Mutating an antibody Fv against a carrier domain-containing protein

We started from an antibody Fv modelled on a carrier domain-containing protein from Pseudomonadota, where it sat across both ends of the target sequence and a helix-to-loop turn from its middle. All structures and binding changes here were computed predictions, not measurements.

The target, possibly one domain of the full protein: MSRDTLRDTVTDAILAVAPEADLDALPPGRPWREQLEIDSFDFLNILVDLEKRLGVSVPESDYHELETLQGLLDYLERRLTG

The starting design: VH: QVQLQESGPGLVKPSETLSLTCTVSGFSVNEYAWHWVRQAPGKGLEWLGVILSNGRTEYNTPFTSRLTISVDTSKNQFSLKLSSVTAADTAVYYCARIYDGFLDHWGQGTLVTVSS VL: EIVLTQSPDFQSVTPKEKVTITCRASQSVDDNLHWYQQKPDQSPKLLIKHASTLASGIPSRFSGSGSGTDFTLTINSLEAEDAATYYCQQQDLFLITFGQGTKLEIK

Predicted starting complex, target first:
């Protein structure tokens, strides 16, 4: 339940910036920004949107953890739990 | 300046539905996650549930069959309905916003008494 | 579900004393443990965030420490206005848990 809620939230934030993305076709262990052609500006907007949705601010030093969709979800779950 | 304010009837009869509204100022209610917390007289804080900006809700386990949290974007409000109340539901009810793992903004609280 | 257990439930204290309140989590919460102060007829007020970071406007006599499962709130040189109930809190995804509370009264 809560993990599904997190996944839906992340999906919504990505689709708000890249509405034509097919996240179901995206391999979870592959670089998601390259697959979806998301530039650095869009990436930052997604992180701002996620901060507003989840109350989690991602420092630039952590961006390397967000290269895959699974990495993004694991990172956010860690920040929301411990 | 962010402010949260609870409103609703202070007296509810047993078996009826407790209904409260939180009015949000300074933020849009369709941003962030919004929580309800209650406190029975002389007792500790008890988390009830949360609503996210996408409308999804998560409820504390004892309340899953009785609790509904909803949002009204046009009035910048979110609401709580608790059905089939008993005297055990008498409490001060708080609305709050979560940020960075903690509840950084709280309403002032409103007492709801369940009594005949 | 993560359970937070505070100790003591109640303590009667003298002004100027050092007071220590503990919170134990049933499983590790890293540093995601927060402390609130609640005075009678008031909303809870954030005191310490992330185990040890003092919230804005909170006097330096308050401090927090701990990581994992064992956390401590310390009040160095207690003042009369510190009579209140103190709660620890954690977040597990979207679920919130509070400790049962510790009430401090001034002798």

I'll mark the binder's heavy and light chains with H: and L:, and leave target residues unprefixed. Numbering is sequential along each chain, not an antibody scheme.

Let me walk you around the interface. In CDR-H1, H:E31 and H:Y32 held the target's K52. In CDR-H2, H:N54, H:R56 and H:E58 made polar contacts from S2 to D12, while in CDR-H3, H:Y99 and H:D100 met E51 and G55. CDR-L3 supplied two hydrophobic side chains, L:L93 and L:F94, where the target's ends came together. Each mutant was made from, and compared with, the best design so far, which I'll call the template.

1. The H:E58D and L:D30L mutant showed poorer predicted binding. H:E58 had rested against M1 and S2 and hydrogen-bonded to S2 and T5, while L:D30, in CDR-L1, lay against G82. The mutant could not be placed reliably, so I can't tell you whether the shorter acid or the new leucine was responsible. The starting design remained the template.

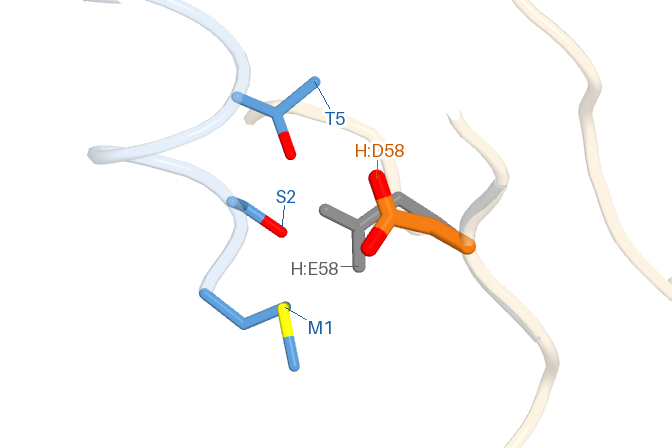
H:E58D is overlaid on the template's pose, with the old side chain gray, the new one orange, and target M1, S2 and T5 blue. Throughout, dashed lines are the polar contacts of just the one model drawn; a bond that most other predictions lack is treated as absent in the text.

2. With H:E58D and L:D92Y, binding was expected to be poorer, and neither was kept. L:D92, in CDR-L3, had only grazed L80 and T81, and again no trustworthy pose emerged. You might suspect the shared aspartate, one carbon shorter than the glutamate that reached S2 and T5, but neither mutant isolated it.

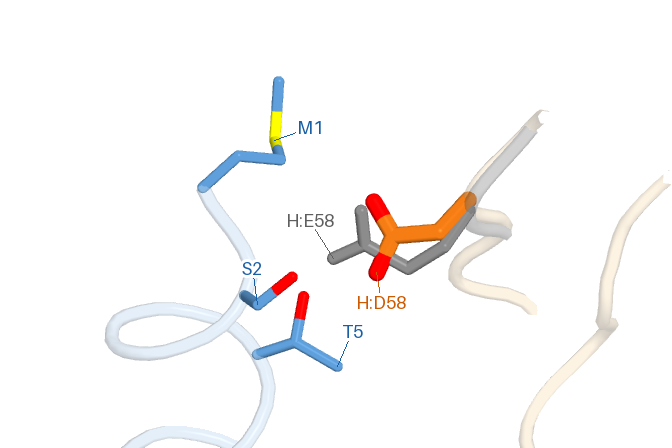
This mutant's H:E58D is laid onto the template's pose beside target M1, S2 and T5.

3. Predicted binding after H:L52I was reduced, so leucine stayed. This CDR-H2 residue had lightly brushed T5, T9, R53 and L54. Isoleucine branches closer to the backbone and may have fitted less comfortably, but the mutant's placement was too uncertain to show that.

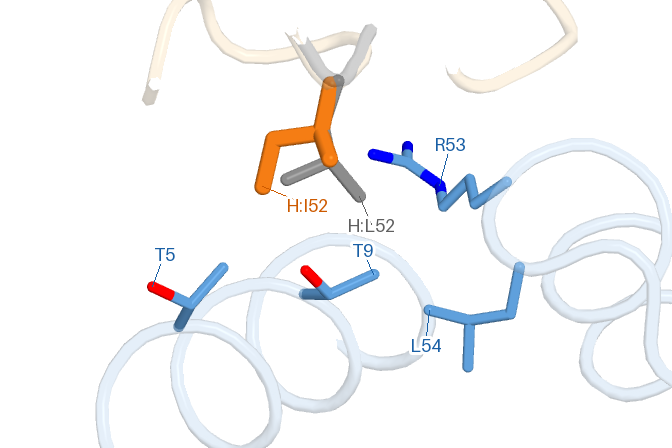
H:L52I is superimposed on the template's pose near target T5, T9, R53 and L54.

4. Against the target, the L:L93R mutant was predicted to perform worse than the template, and was dropped. The leucine had nestled among S2, E77, L80 and T81, with a backbone hydrogen bond to L80. No dependable pose came back for arginine; presumably its long, charged side chain replaced that compact packing poorly, even with acidic E77 nearby.

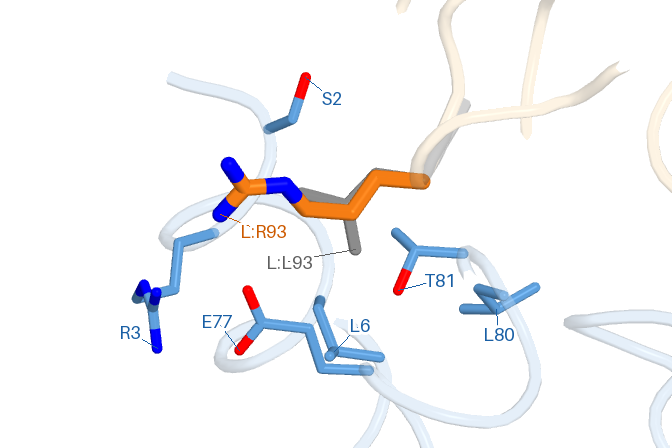
L:L93R is overlaid on the template's pose among target S2, E77, L80 and T81.

5. The H:N54D mutant was a stronger predicted binder than the template. That may surprise you, because a hydrogen bond to D12 gave way to two negative charges close together. But nearby H:R56 gained a salt bridge to D12 while losing its hydrogen bond to T5, and that rearrangement may have outweighed the repulsion. This became the template.

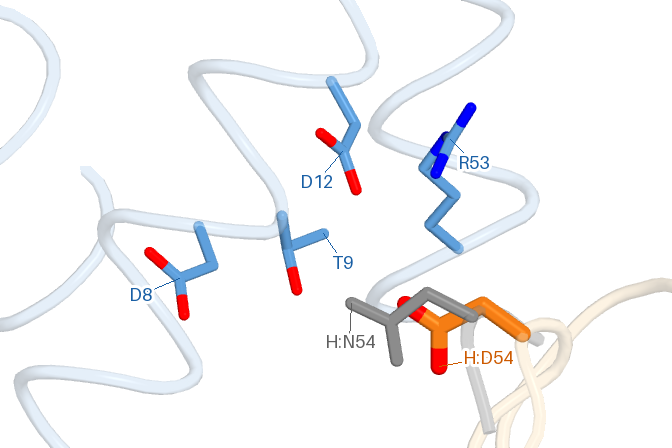
H:N54D appears with target D8, T9, D12 and R53.

6. The H:E58R mutant showed far poorer computed binding and was set aside. The glutamate had hydrogen-bonded to S2 and T5, whereas the arginine mutant found no convincing position. Those hydroxyl-bearing residues near the amino terminus plausibly suited an acid much better than a bulky positive group.

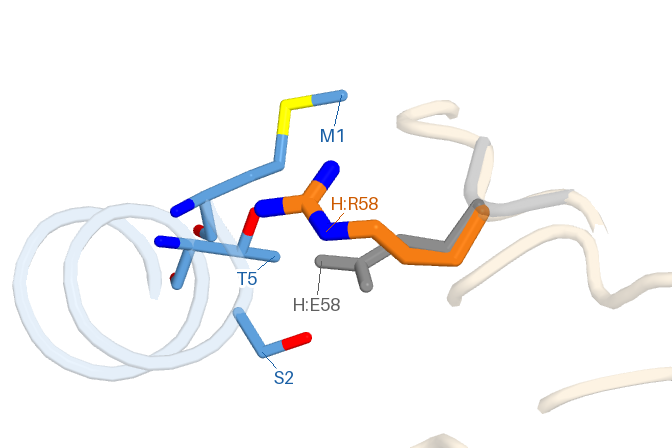
H:E58R is laid onto the template's pose beside target M1, S2 and T5.

7. With H:R56K and L:D30G, binding was expected to be better, and both entered the template. Yet the arginine's salt bridges to D8 and D12 disappeared, leaving lysine just skimming T5 and D8, and glycine retained only a faint contact with G82. The contacts did not explain this gain, and neither mutation could be credited alone.

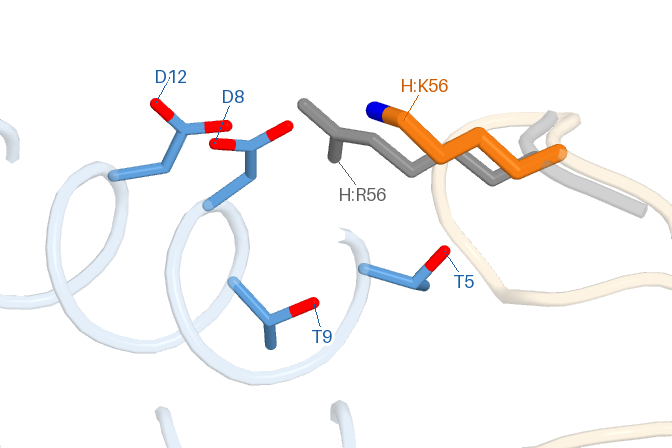
H:R56K appears with target T5, D8, T9 and D12.

8. Predicted binding after H:S53D and H:E58T was sharply reduced, and the template stood. H:S53, in CDR-H2, had scarcely reached R53, while H:E58 still bonded to S2 and T5. The new contacts could not be read with confidence. Losing the acid at H:58 would fit the arginine result, although the added aspartate may also have hurt.

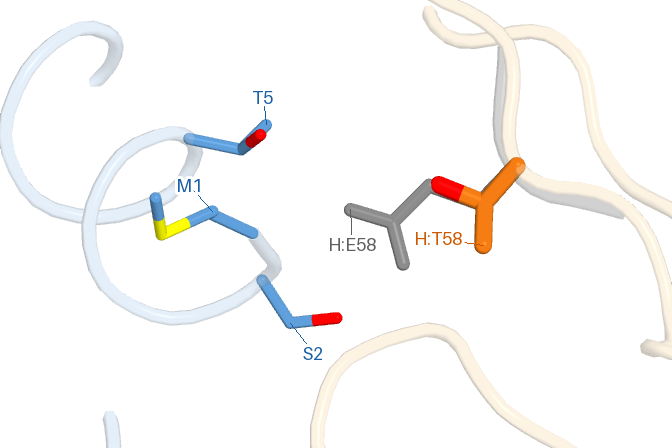
H:E58T is superimposed on the template's pose near target M1, S2 and T5.

9. The mutant combining L:V29D, L:N32Q and L:D92V was modelled as performing worse than the template, and was not kept. In CDR-L1, L:D29 pressed closer to T81 and G82, but L:Q32 lay against G82 without the asparagine's hydrogen bond to the T81 backbone. L:V92 now leaned on T81, L:L93 traded its packing there for a backbone hydrogen bond, and L:F94 reached L80. Perhaps these new contacts could not repay what L:N32 had provided.

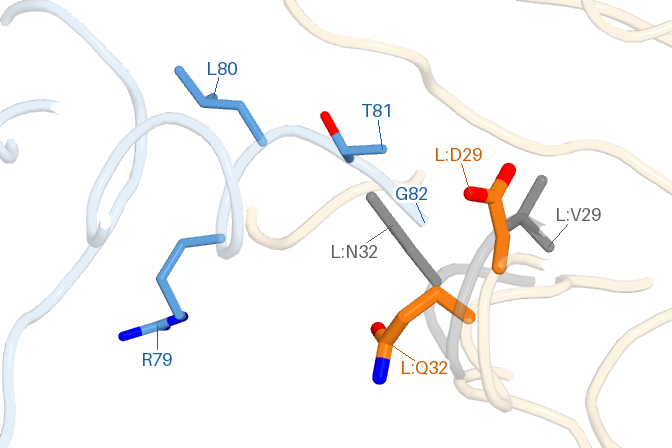
L:N32Q and L:V29D appear with target R79, L80, T81 and G82.

10. The H:D100E mutant was a stronger predicted binder and became the template. This CDR-H3 position kept its backbone hydrogen bond with G55 and its salt bridge with R79, and added a hydrogen bond to the backbone of S57. The extra carbon apparently let it engage the loop more fully without giving up the helix.

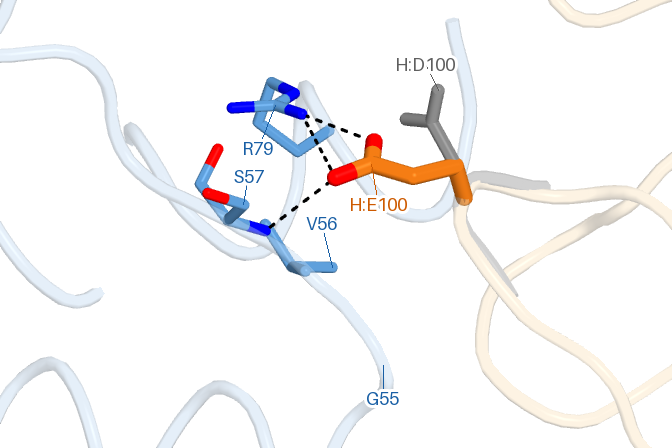
H:D100E appears with target G55, V56, S57 and R79.

11. The H:S53T and L:V29I mutant showed poorer modelled binding, leaving the template unchanged. Threonine made firmer contact with R53 than serine had, while isoleucine, like valine, only brushed T81 and G82. Elsewhere, L:Q91 lost its packing against L80. That loss may have mattered, but I can't assign it to either mutation.

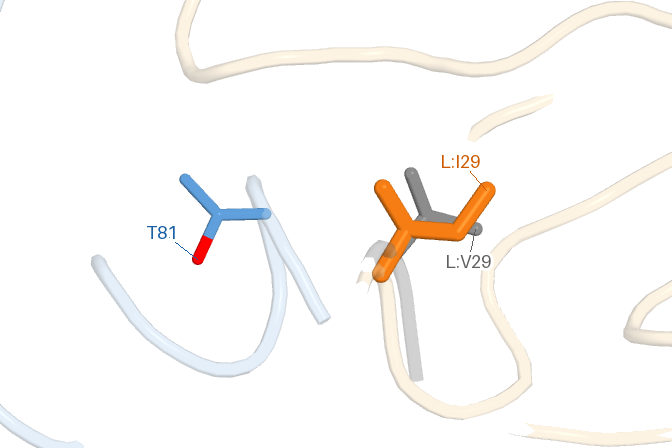
L:V29I appears beside target T81.

12. With H:D54E, H:K56Q and L:D92N, binding was expected to be far poorer, and all three were discarded. The old heavy-chain residues had sat near T5, D8 and D12, and L:D92 near L80 and T81; none of their replacements held a consistent contact. The binder shifted, L:N32 lost its bond to the T81 backbone, and L:L93 lost a contact with R3. Together, these peripheral positions may have helped orient the binder.

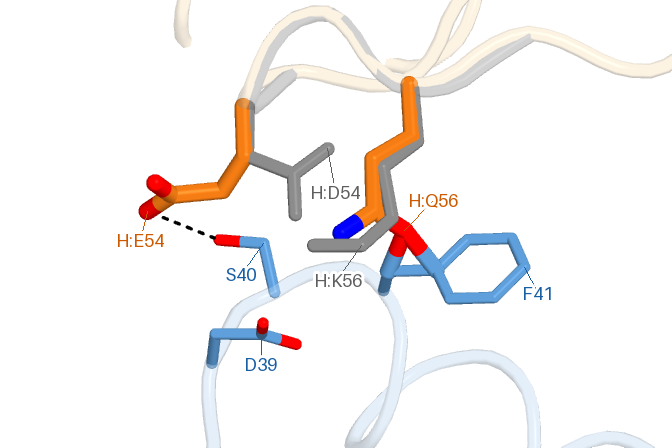
H:D54E and H:K56Q appear with target D39, S40 and F41, with the template laid onto the mutant's pose.

13. Predicted binding after H:Y32F was essentially unchanged. Phenylalanine preserved both the packing against K52 and the backbone hydrogen bond to it, which suggested that the hydroxyl contributed little at this CDR-H1 position. The template kept its tyrosine.

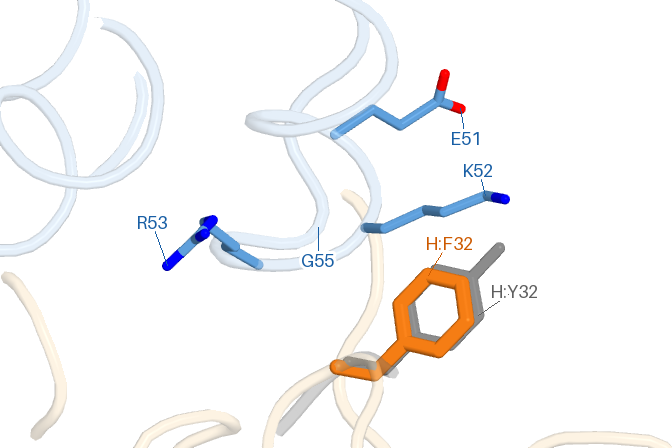
H:Y32F appears with target E51, K52, R53 and G55.

14. Against the target, the L:Q91F and L:F94Q mutant was predicted to perform far worse than the template, and went no further. L:Q91 had rested on L80, and L:F94 had fitted among S2, T5, L6 and L54. The mutant had no reliable pose. Replacing that ring with a polar amide probably cost hydrophobic packing, though the added bulk at L:91 could have contributed.

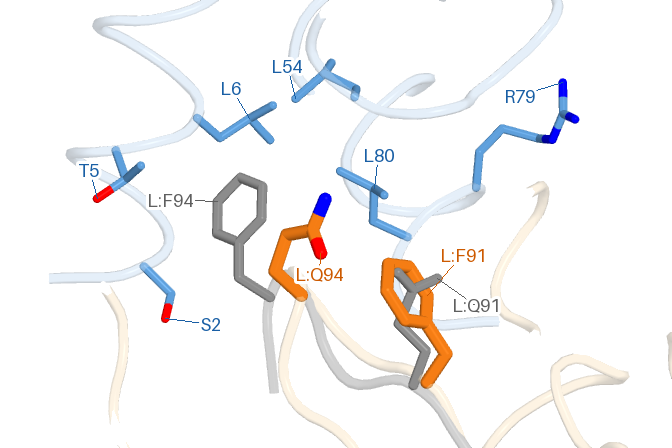
L:F94Q and L:Q91F are overlaid on the template's pose among target S2, T5, L6, L54, R79 and L80.

15. The L:F94W mutant was a much weaker predicted binder than the template, so phenylalanine stayed. Tryptophan still reached L6 and L54, but exchanged S2 and T5 for M1. Meanwhile H:E58 lost its hydrogen bond to S2, and L:L93 came away from R3. Being aromatic was seemingly not enough: the larger ring appeared to disturb its neighbours.

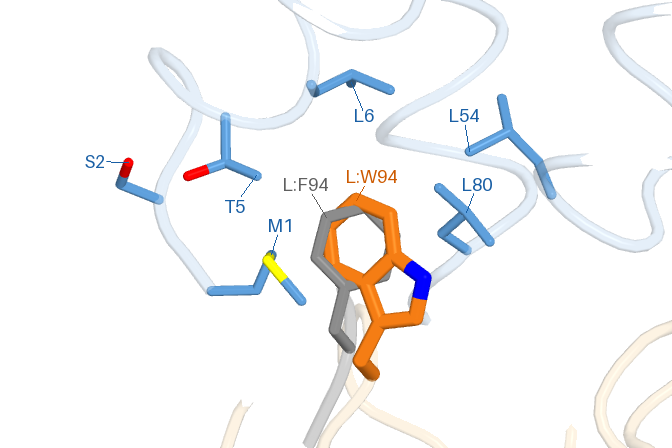
L:F94W appears with target M1, S2, T5, L6, L54 and L80.

16. The H:A33V, H:E58D and H:E100N mutant showed better predicted binding and became the template. In CDR-H1, valine packed against L54, where alanine had made no lasting contact. H:D58 left S2 and T5 to rest on M1 and bond to its backbone. H:N100 kept the bonds to the G55 and S57 backbones, and replaced the salt bridge with hydrogen bonds to S57 and R79. Elsewhere, H:Y32 gained packing with E51 and L:F94 with L80, the close approach of H:D54 to D12 disappeared, and L:L93 let go of R3 and E77. No single mutation could claim the gain, but notice that H:E58D, present in two earlier losses, was accommodated in this company.

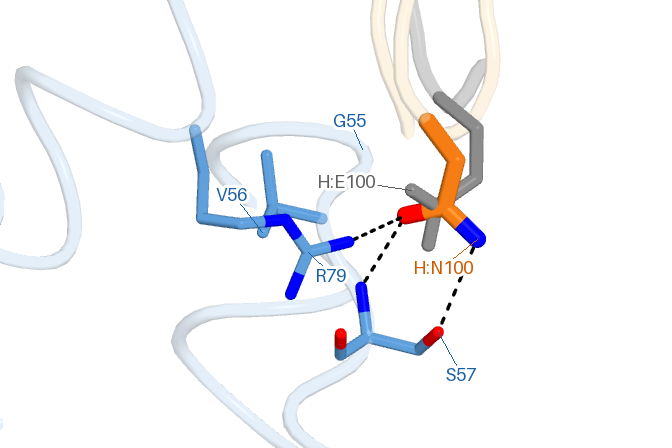
H:E100N appears with target G55, V56, S57 and R79.

That mutant was the best overall, with a confidently modelled interface and far better predicted binding than the start. Relative to the starting design, it carried H:A33V, H:N54D, H:R56K, H:E58D, H:D100N and L:D30G.

Its sequence: VH: QVQLQESGPGLVKPSETLSLTCTVSGFSVNEYVWHWVRQAPGKGLEWLGVILSDGKTDYNTPFTSRLTISVDTSKNQFSLKLSSVTAADTAVYYCARIYNGFLDHWGQGTLVTVSS VL: EIVLTQSPDFQSVTPKEKVTITCRASQSVGDNLHWYQQKPDQSPKLLIKHASTLASGIPSRFSGSGSGTDFTLTINSLEAEDAATYYCQQQDLFLITFGQGTKLEIK

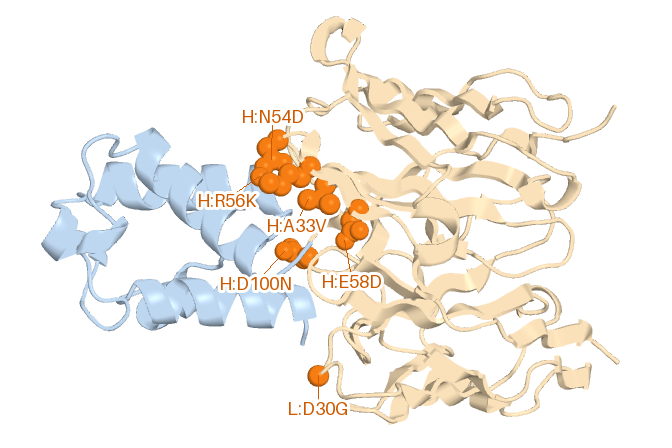
The whole final complex is shown with the target pale blue, the binder pale orange, and side chains that differ from the start as orange spheres.

So what did this target want? On the light chain, the predictions favored closely fitted hydrophobic groups: phenylalanine at L:94 against L54 and L80, and leucine at L:93 between S2 and T81. Beside them, the best design retained two amides, L:Q91 resting on L80 and L:N32 bonding to the T81 backbone.

On the heavy chain, they favored a polar side chain at H:100 able to reach both S57 and R79, and an acid at H:58 facing the amino terminus, its best length perhaps depending on context. H:E31 paired with K52, H:Y99 bonded to E51, and either tyrosine or phenylalanine served at H:32. Leucine at H:52 and valine at H:33 added hydrophobic packing, although the valine was never tested alone.

The predictions went against arginine at H:58 or L:93, tryptophan at L:94 and isoleucine at H:52. Less certainly, since other mutations came along, they discouraged making L:94 polar, lengthening L:N32 or replacing H:S53. Overall, they favored side chains that fitted and hydrogen bonds to the target's backbone, and did not reliably reward more bulk or more salt bridges.